# Fitting a helical minibinder to toxin Doc

The site on toxin Doc from Myxococcia poses a mixed chemical problem. Its helices display leucine, isoleucine and tyrosine among both acidic and basic side chains, so a binder has to cover oily surface without stranding the charges around it.

Target sequence: MSDPLFLDVDDVLLIHEEQLATYGGAAGIRDIGLLESAVAMPRASAGGELAHEDLFAMAAAYAFHIAQNQPFVDGNKRTGLLAAIVFLDLNGISISDPAGGLYDAMIAVAERRLDKAALATQFRHLAAGFGGA

Starting binder: QYISFEELEDLLYLAKYLKKLYDDDDDDDDDFDFDDEDDEDSEEFKIKIAIMAMALFELKQKIINRKKSQ

Computed backbone of the complex, before any changes:
Amino acid sequence: MSDPLFLDVDDVLLIHEEQLATYGGAAGIRDIGLLESAVAMPRASAGGELAHEDLFAMAAAYAFHIAQNQPFVDGNKRTGLLAAIVFLDLNGISISDPAGGLYDAMIAVAERRLDKAALATQFRHLAAGFGGA
Amino acid sequence: QYISFEELEDLLYLAKYLKKLYDDDDDDDDDFDFDDEDDEDSEEFKIKIAIMAMALFELKQKIINRKKSQ
Repeated sequence: MSDPLFLDVDDVLLIHEEQLATYGGAAGIRDIGLLESAVAMPRASAGGELAHEDLFAMAAAYAFHIAQNQPFVDGNKRTGLLAAIVFLDLNGISISDPAGGLYDAMIAVAERRLDKAALATQFRHLAAGFGGA
Repeated sequence: QYISFEELEDLLYLAKYLKKLYDDDDDDDDDFDFDDEDDEDSEEFKIKIAIMAMALFELKQKIINRKKSQ
């Protein structure tokens, strides 16, 4: 059981810059502290406190906290989602979302209608690796 | 040569939904009219999405290479 490879602030900044170059949007970091806070959450551990139980919970923490903290001028939902997917792929997990469920999920996260645990459950379902139905 | 057909299909879906998230970020703004280009069956749309999917693939590889070289 190897330790996960985590994204740091510089990785997320690269993700943000590239998705702006690809899709558009205004450049800029609205609050670097909010970005640092969001990026720290996936590896968060506080004594006997909550540790993210698996890679999907960690991925959801990236997507959730980046989208909700809104550290960027534009592209917070896109950057959060893409960070989660890159994190999973970095750790050997591919996800498939042909129905667009993650699009709906990110809208719901931004509107405070979907929590981090529910988002993690969606990532687990989309990993296709547990196709037992 | 480094991308499977299934991986490419997944990236095509991702690229499409990221574009849709971009459009929704601007839905309180009316300064640009990309809504006219959401015909998902058009050849133009499919080409745009393919270009975006390849950009996503390259981004993923760049980050993976950075992280695994450290």

The structures here are models, and every effect on binding is a computational judgement of the modelled interface, not a measurement.

The 70-residue binder starts as the current lead and meets Doc with two helices. Target residues are always labelled as such; all others belong to the binder.

## Leu59Val and Ile63Met

It seems from the prediction that this mutant binds far less strongly than the current lead. Both positions lie in the second helix, where Leu59 rests against target Leu14, Ile15, Glu18 and Leu82, and Ile63 against target Ile15 and Val86. Shortening one side chain and unbranching the other may spoil that fit, but the mutant has no reliable pose to inspect.

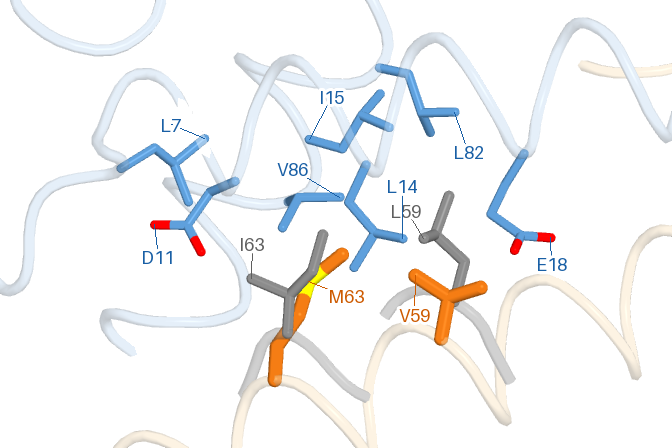
Ile63Met and Leu59Val laid onto the earlier pose near target Ile15, Leu82 and Val86, with old side chains gray, new ones orange and target residues blue. Dashes in these pictures mark polar contacts in a single prediction; the text follows the consensus of the predictions, so the two can differ.

## Met52Phe and Lys68Thr

For this mutant, we'd expect weaker binding than the lead's. Met52, in the second helix, lies on target Thr22 and Tyr23, whereas phenylalanine meets target Glu18, Gln19, Thr22 and Leu82. The binder shifts, perhaps to accommodate the rigid ring, and Asp10 loses its hydrogen bond to target Ser96. Position 68 makes no lasting contact either way.

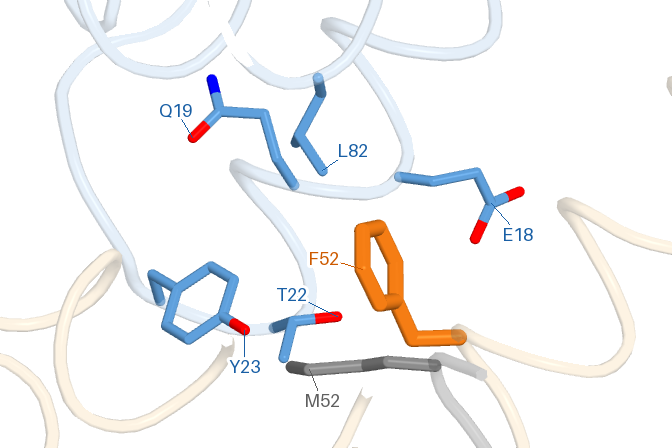
Met52Phe near target Glu18, Thr22 and Tyr23, with the old binder laid onto the new pose.

## Ala15Tyr and Lys67Phe

The mutant is predicted to bind worse. Late in the second helix, Lys67 forms salt bridges with target Asp8 and Asp11 and a hydrogen bond to the target Phe6 backbone. Phenylalanine can do neither and settles against target Leu5. In the first helix, Tyr15 only grazes target Tyr23, losing alanine's backbone hydrogen bond, and the pose moves.

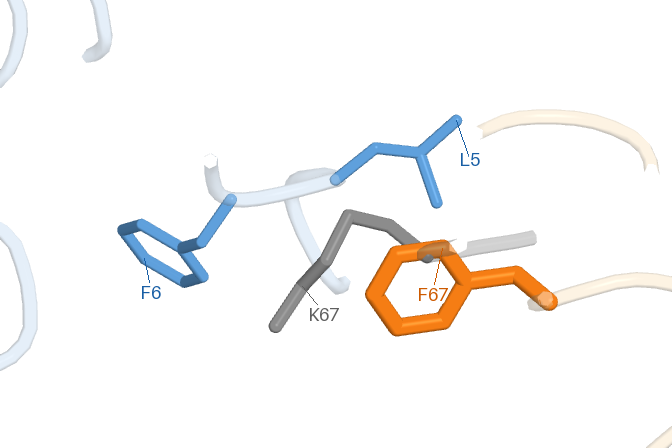
Lys67Phe near target Leu5 and Phe6, with the old binder laid onto the new pose.

## Asp10Tyr, Tyr17Phe, Met52Thr and Ile63Trp

This mutant appears in the model to bind much less strongly, and no dependable pose emerges. The replacements remove the groups that hydrogen-bond to target Ser96 and the target Pro98 backbone, shorten residue 52, and put a bulky ring where Ile63 fitted. Any of these could contribute.

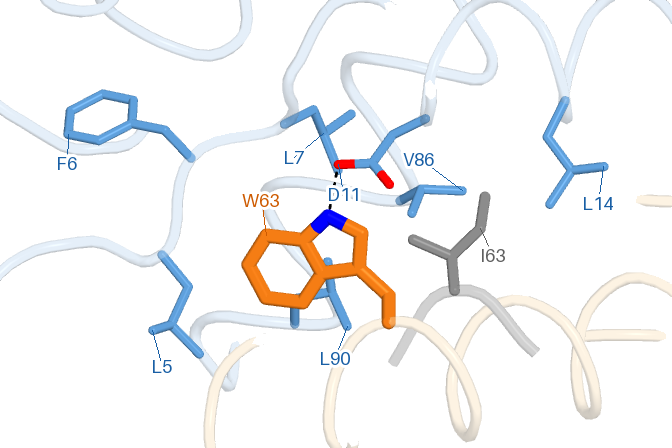
Ile63Trp among target Asp11, Leu14, Val86 and Leu90.

## Tyr17Gln and Lys20Arg

Here we'd expect stronger binding, and the mutant becomes the current lead. In the first helix, Gln17 keeps contact with target Gly100 but gives up tyrosine's hydrogen bond to the target Pro98 backbone. Arg20 lies against target Tyr103 as lysine did, and Tyr13 gains contact with target Asp97. Arginine's flat tip may suit the aromatic ring, though the contacts do not clearly explain the gain.

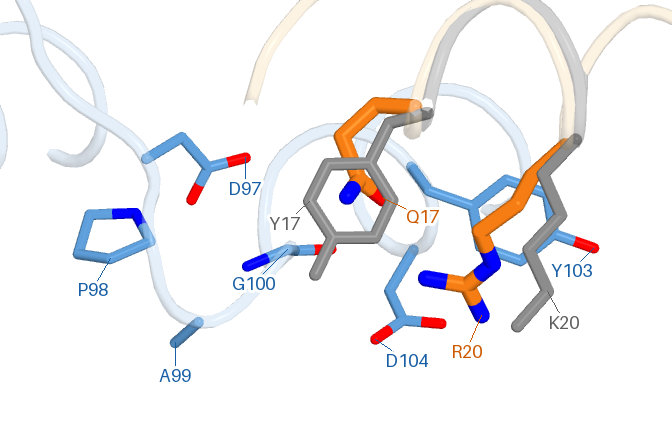
Tyr17Gln and Lys20Arg near target Pro98, Gly100 and Tyr103.

## Asp27Tyr, Asp31Glu, Met52Lys and Lys60Met

The mutant is predicted to bind better and takes over as lead. Lys52 retains methionine's contacts with target Thr22 and Tyr23 and adds a hydrogen bond to the target Thr22 backbone. Met60, in the same helix, still touches target Asp89 but loses the salt bridge. Positions 27 and 31 stay clear of the target. The new hydrogen bond is a plausible contributor, though no replacement is tested alone.

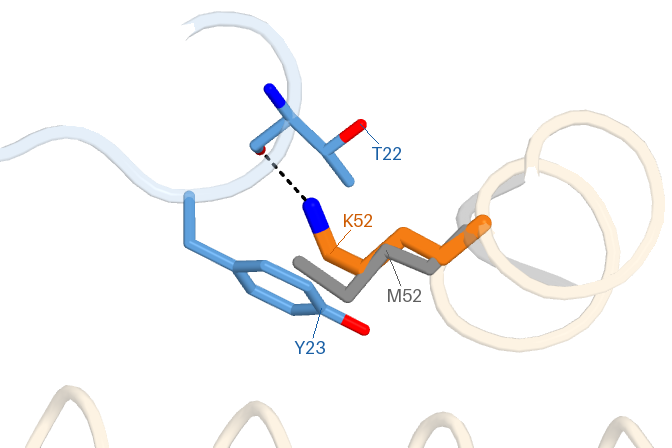
Met52Lys beside target Thr22 and Tyr23.

## Tyr22Ala and Ile47Lys

The model suggests that this mutant binds more strongly, so both replacements are carried forward. In the first helix, Ala22 still meets target Tyr23 and Arg78 but no longer target Gly24, while position 47 remains off the interface. Arg20 gains a hydrogen bond to the target Gly100 backbone, and Ala15 loses its bond to target Tyr23. Removing the ring may let the helix settle differently.

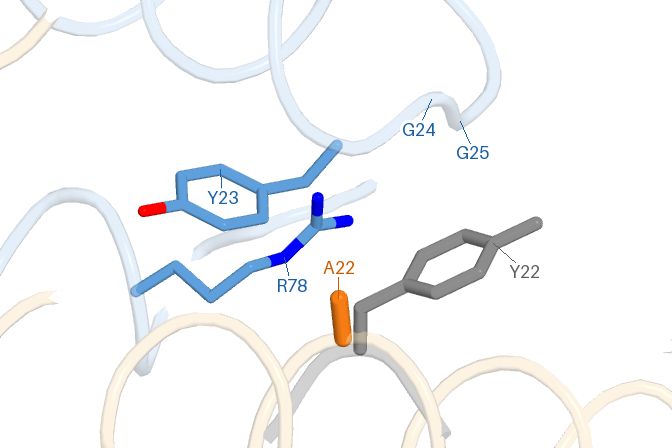
Tyr22Ala near target Tyr23, Gly24 and Arg78.

## Leu21Tyr and Lys67Arg

We'd expect this mutant to bind far more weakly than the current lead. Leu21 sits in a pocket lined by target Lys77, Arg78, Leu81, Tyr103, Met106 and Ile107. Tyrosine adds hydrogen bonds to the backbone of target Leu102 and Tyr103, but Leu18 loses target Leu81 and Leu82, suggesting that the ring displaces the helix. Arg67 keeps the salt bridges but loses the bond to target Phe6.

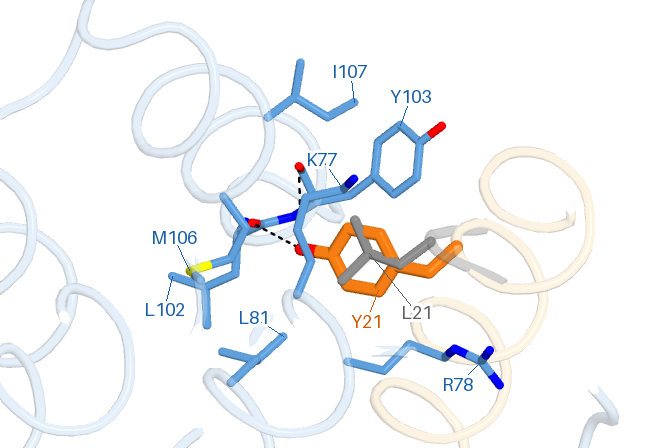
Leu21Tyr among target Leu81, Leu102, Tyr103 and Met106.

## Arg20Lys, Ala22Lys, Lys52Met and Met60Tyr

The mutant is computed to bind much worse. Reverting positions 20 and 52 removes their hydrogen bonds to the backbone of target Gly100 and Thr22. Lys22 brings positive charge beside target Arg78, and Tyr60 extends onto target Val86. Leu18 and Leu21 both lose target Leu81, so polar and nonpolar losses may add up.

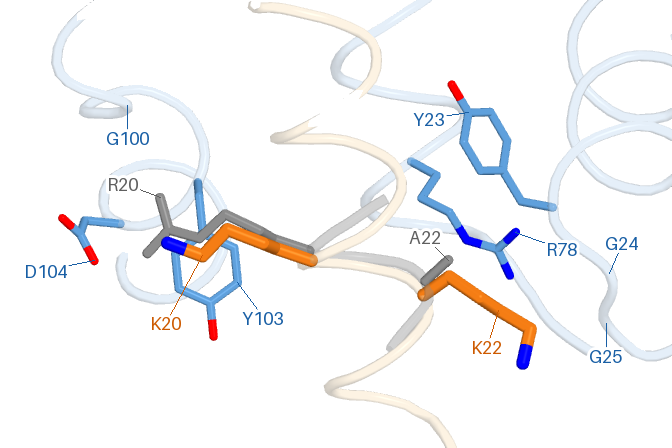
Ala22Lys and Arg20Lys near target Arg78, Gly100 and Tyr103.

## Leu14Gly, Lys19Arg, Leu21Ala and Lys52Thr

It seems that this mutant binds far less strongly in the model. Leu14 covered target Ile85 and Ile95, and Leu21 filled its pocket; neither glycine nor alanine holds a contact. In a different pose, Arg19 bonds to the target Tyr23 backbone but approaches the like-charged target Arg78, while Thr52 bonds to target Thr22. These bonds probably cannot make up for the missing leucines.

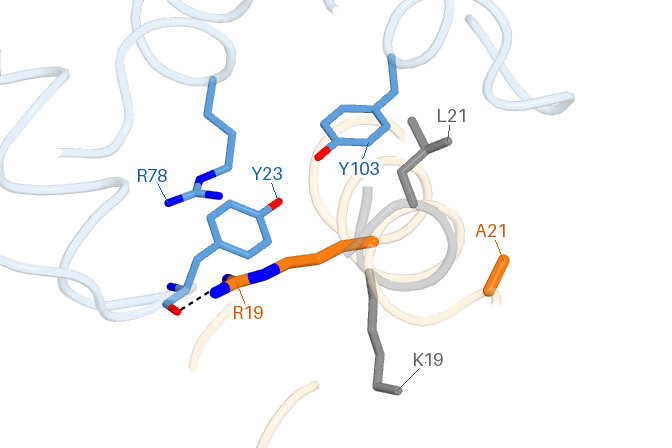
Leu21Ala and Lys19Arg near target Tyr23, Arg78 and Tyr103, with the old binder laid onto the new pose.

## Leu14Ala, Gln17Arg, Arg20Ile and Lys67Glu

For this mutant, we'd expect much weaker binding, and its pose is uncertain. Ala14 offers less hydrophobic surface, Arg17 adds bulk where glutamine met target Gly100, and Ile20 lacks arginine's hydrogen-bonding tip. Glu67 would face target Asp8 and Asp11, likely turning attraction into repulsion.

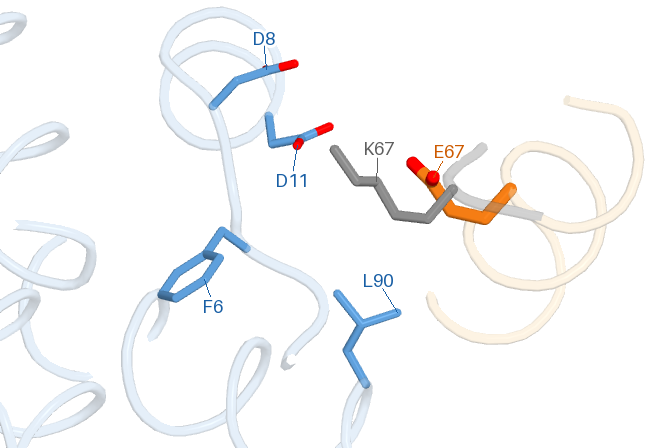
Lys67Glu laid onto the earlier pose near target Phe6, Asp8 and Asp11.

## Asp10His and Met60His

The mutant is predicted to bind worse, although both histidines gain contacts. His10 keeps the bond to target Ser96 and reaches target Phe130. His60 hydrogen-bonds to target Asp89 and touches target Ile85 and Val86. Losses elsewhere may outweigh this: Leu14 leaves target Ile95, Leu18 leaves target Leu81, and Arg20 loses its bond to target Gly100.

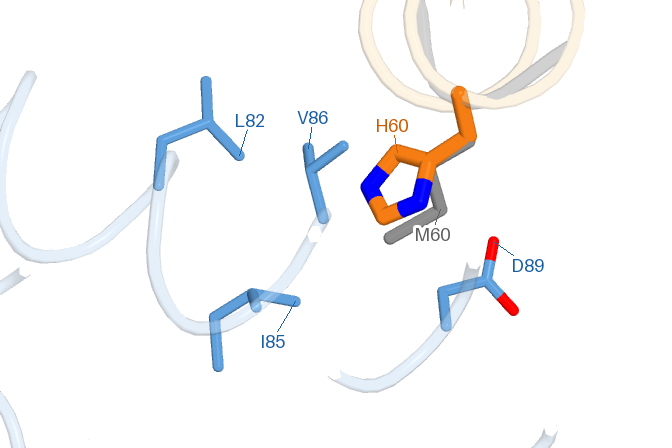
Met60His near target Ile85, Val86 and Asp89.

## Leu18Met, Arg20Asn, Leu21Phe and Ala22Lys

This mutant appears to bind far less strongly in the prediction. Met18 and Phe21 keep the leucines' partners, which need not mean an equally good fit. Asn20 trades the bond to target Gly100 for a backbone hydrogen bond with target Tyr103. Lys22 only brushes target Lys77, which loses its salt bridge with Asp25. Added positive charge may be unwelcome at this basic patch.

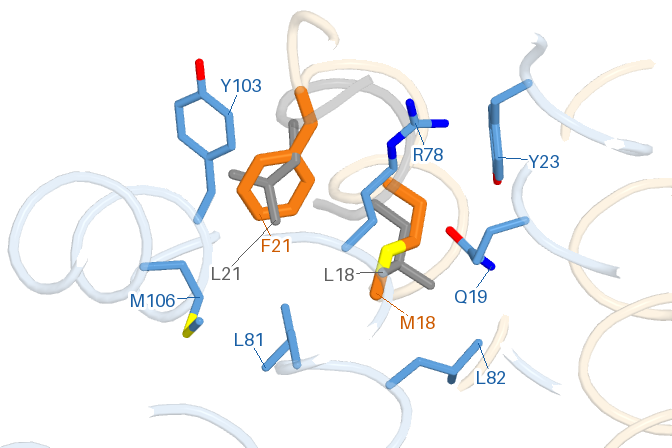
Leu21Phe and Leu18Met near target Arg78, Leu81, Leu82 and Tyr103.

## Lys52Arg and Met60Gly

Here we'd expect far weaker binding. Arg52 stays against target Thr22 and Tyr23 but misses lysine's backbone hydrogen bond, so charge alone does not reproduce the interaction. Gly60 hardly reaches target Asp89 and may loosen the second helix, where Leu59 loses target Val86.

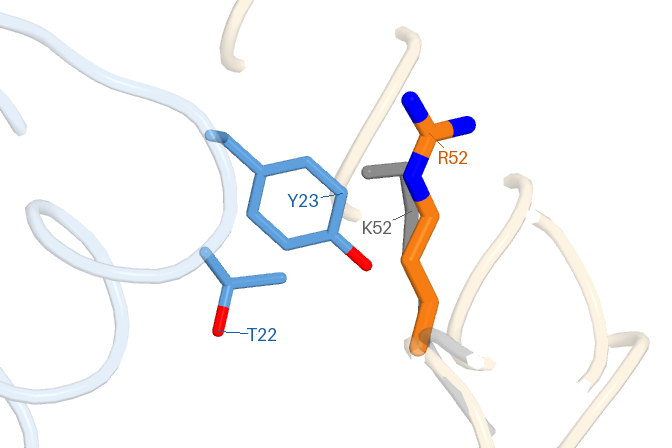
Lys52Arg beside target Thr22 and Tyr23.

## Lys19Arg and Ala22Gly

The mutant is predicted to bind worse. Arg19 lies on target Tyr23 as lysine did, but Gly22 leaves that ring and only skims target Arg78. The salt bridge from Asp25 to target Arg78 disappears, as does the bond from Arg20 to target Gly100. Alanine's methyl group may provide useful packing and helix stability.

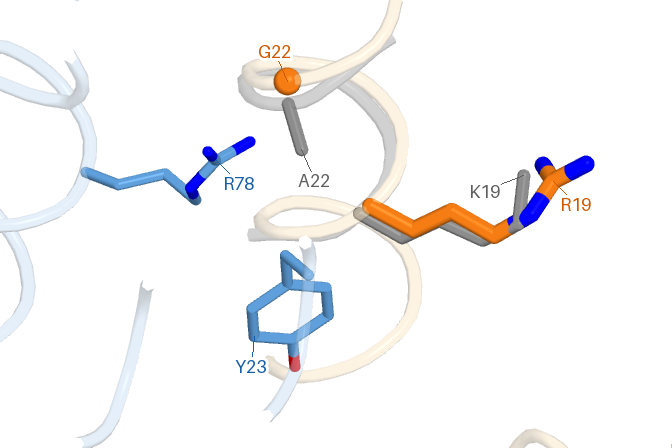
Ala22Gly and Lys19Arg near target Tyr23 and Arg78.

## Ala22Val and Leu59Ile

The model suggests that this mutant binds much less strongly. Val22 keeps alanine's partners, but Ile59 loses target Ile15 and Val86, and Leu18 loses target Leu81 and Leu82. Both new residues branch close to the backbone, which may fit these helical positions poorly.

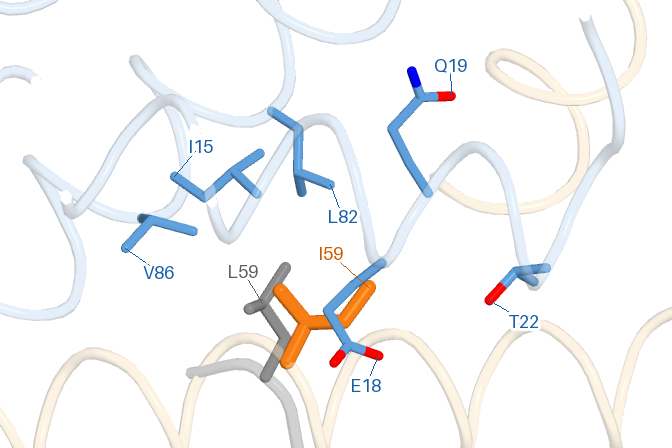
Leu59Ile near target Ile15, Glu18, Leu82 and Val86.

## The resulting design

The best design carries Tyr17Gln, Lys20Arg, Tyr22Ala, Asp27Tyr, Asp31Glu, Ile47Lys, Met52Lys and Lys60Met. It is predicted to bind far better than the starting binder, with a confidently modelled interface.

Final binder: QYISFEELEDLLYLAKQLKRLADDDDYDDDEFDFDDEDDEDSEEFKKKIAIKAMALFELMQKIINRKKSQ

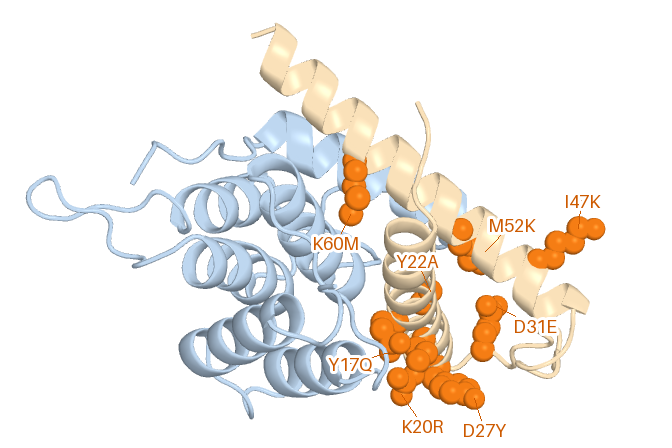
The whole final complex, with the target pale blue, the binder pale orange and side chains that differ from the start as orange spheres.

## What the target wants

The predictions favor an aliphatic core: Leu14 on target Ile85 and Ile95, Leu18 on target Leu81 and Leu82, Leu21 in the pocket by target Tyr103, and Leu59 and Ile63 around target Val86. Alanine is favored at 22, with glutamine at 17 and methionine at 60.

Around that core, they favor polar groups with the right reach: Asp10 to target Ser96, Arg20 to the target Gly100 backbone, and Lys52 to the target Thr22 backbone. Asp25 complements target Lys77 and Arg78, while Lys62, Arg66 and Lys67 complement target Glu18, Asp11 and Asp8.

Because replacements always come in groups, single-position preferences remain inferences. The predictions argue against shrinking the core leucines, adding rings at 21, early branching at 59, glycine at the interface, lysine at 22 and losing Lys67. They also favor checking the whole interface, since a new local contact often comes with lost packing elsewhere.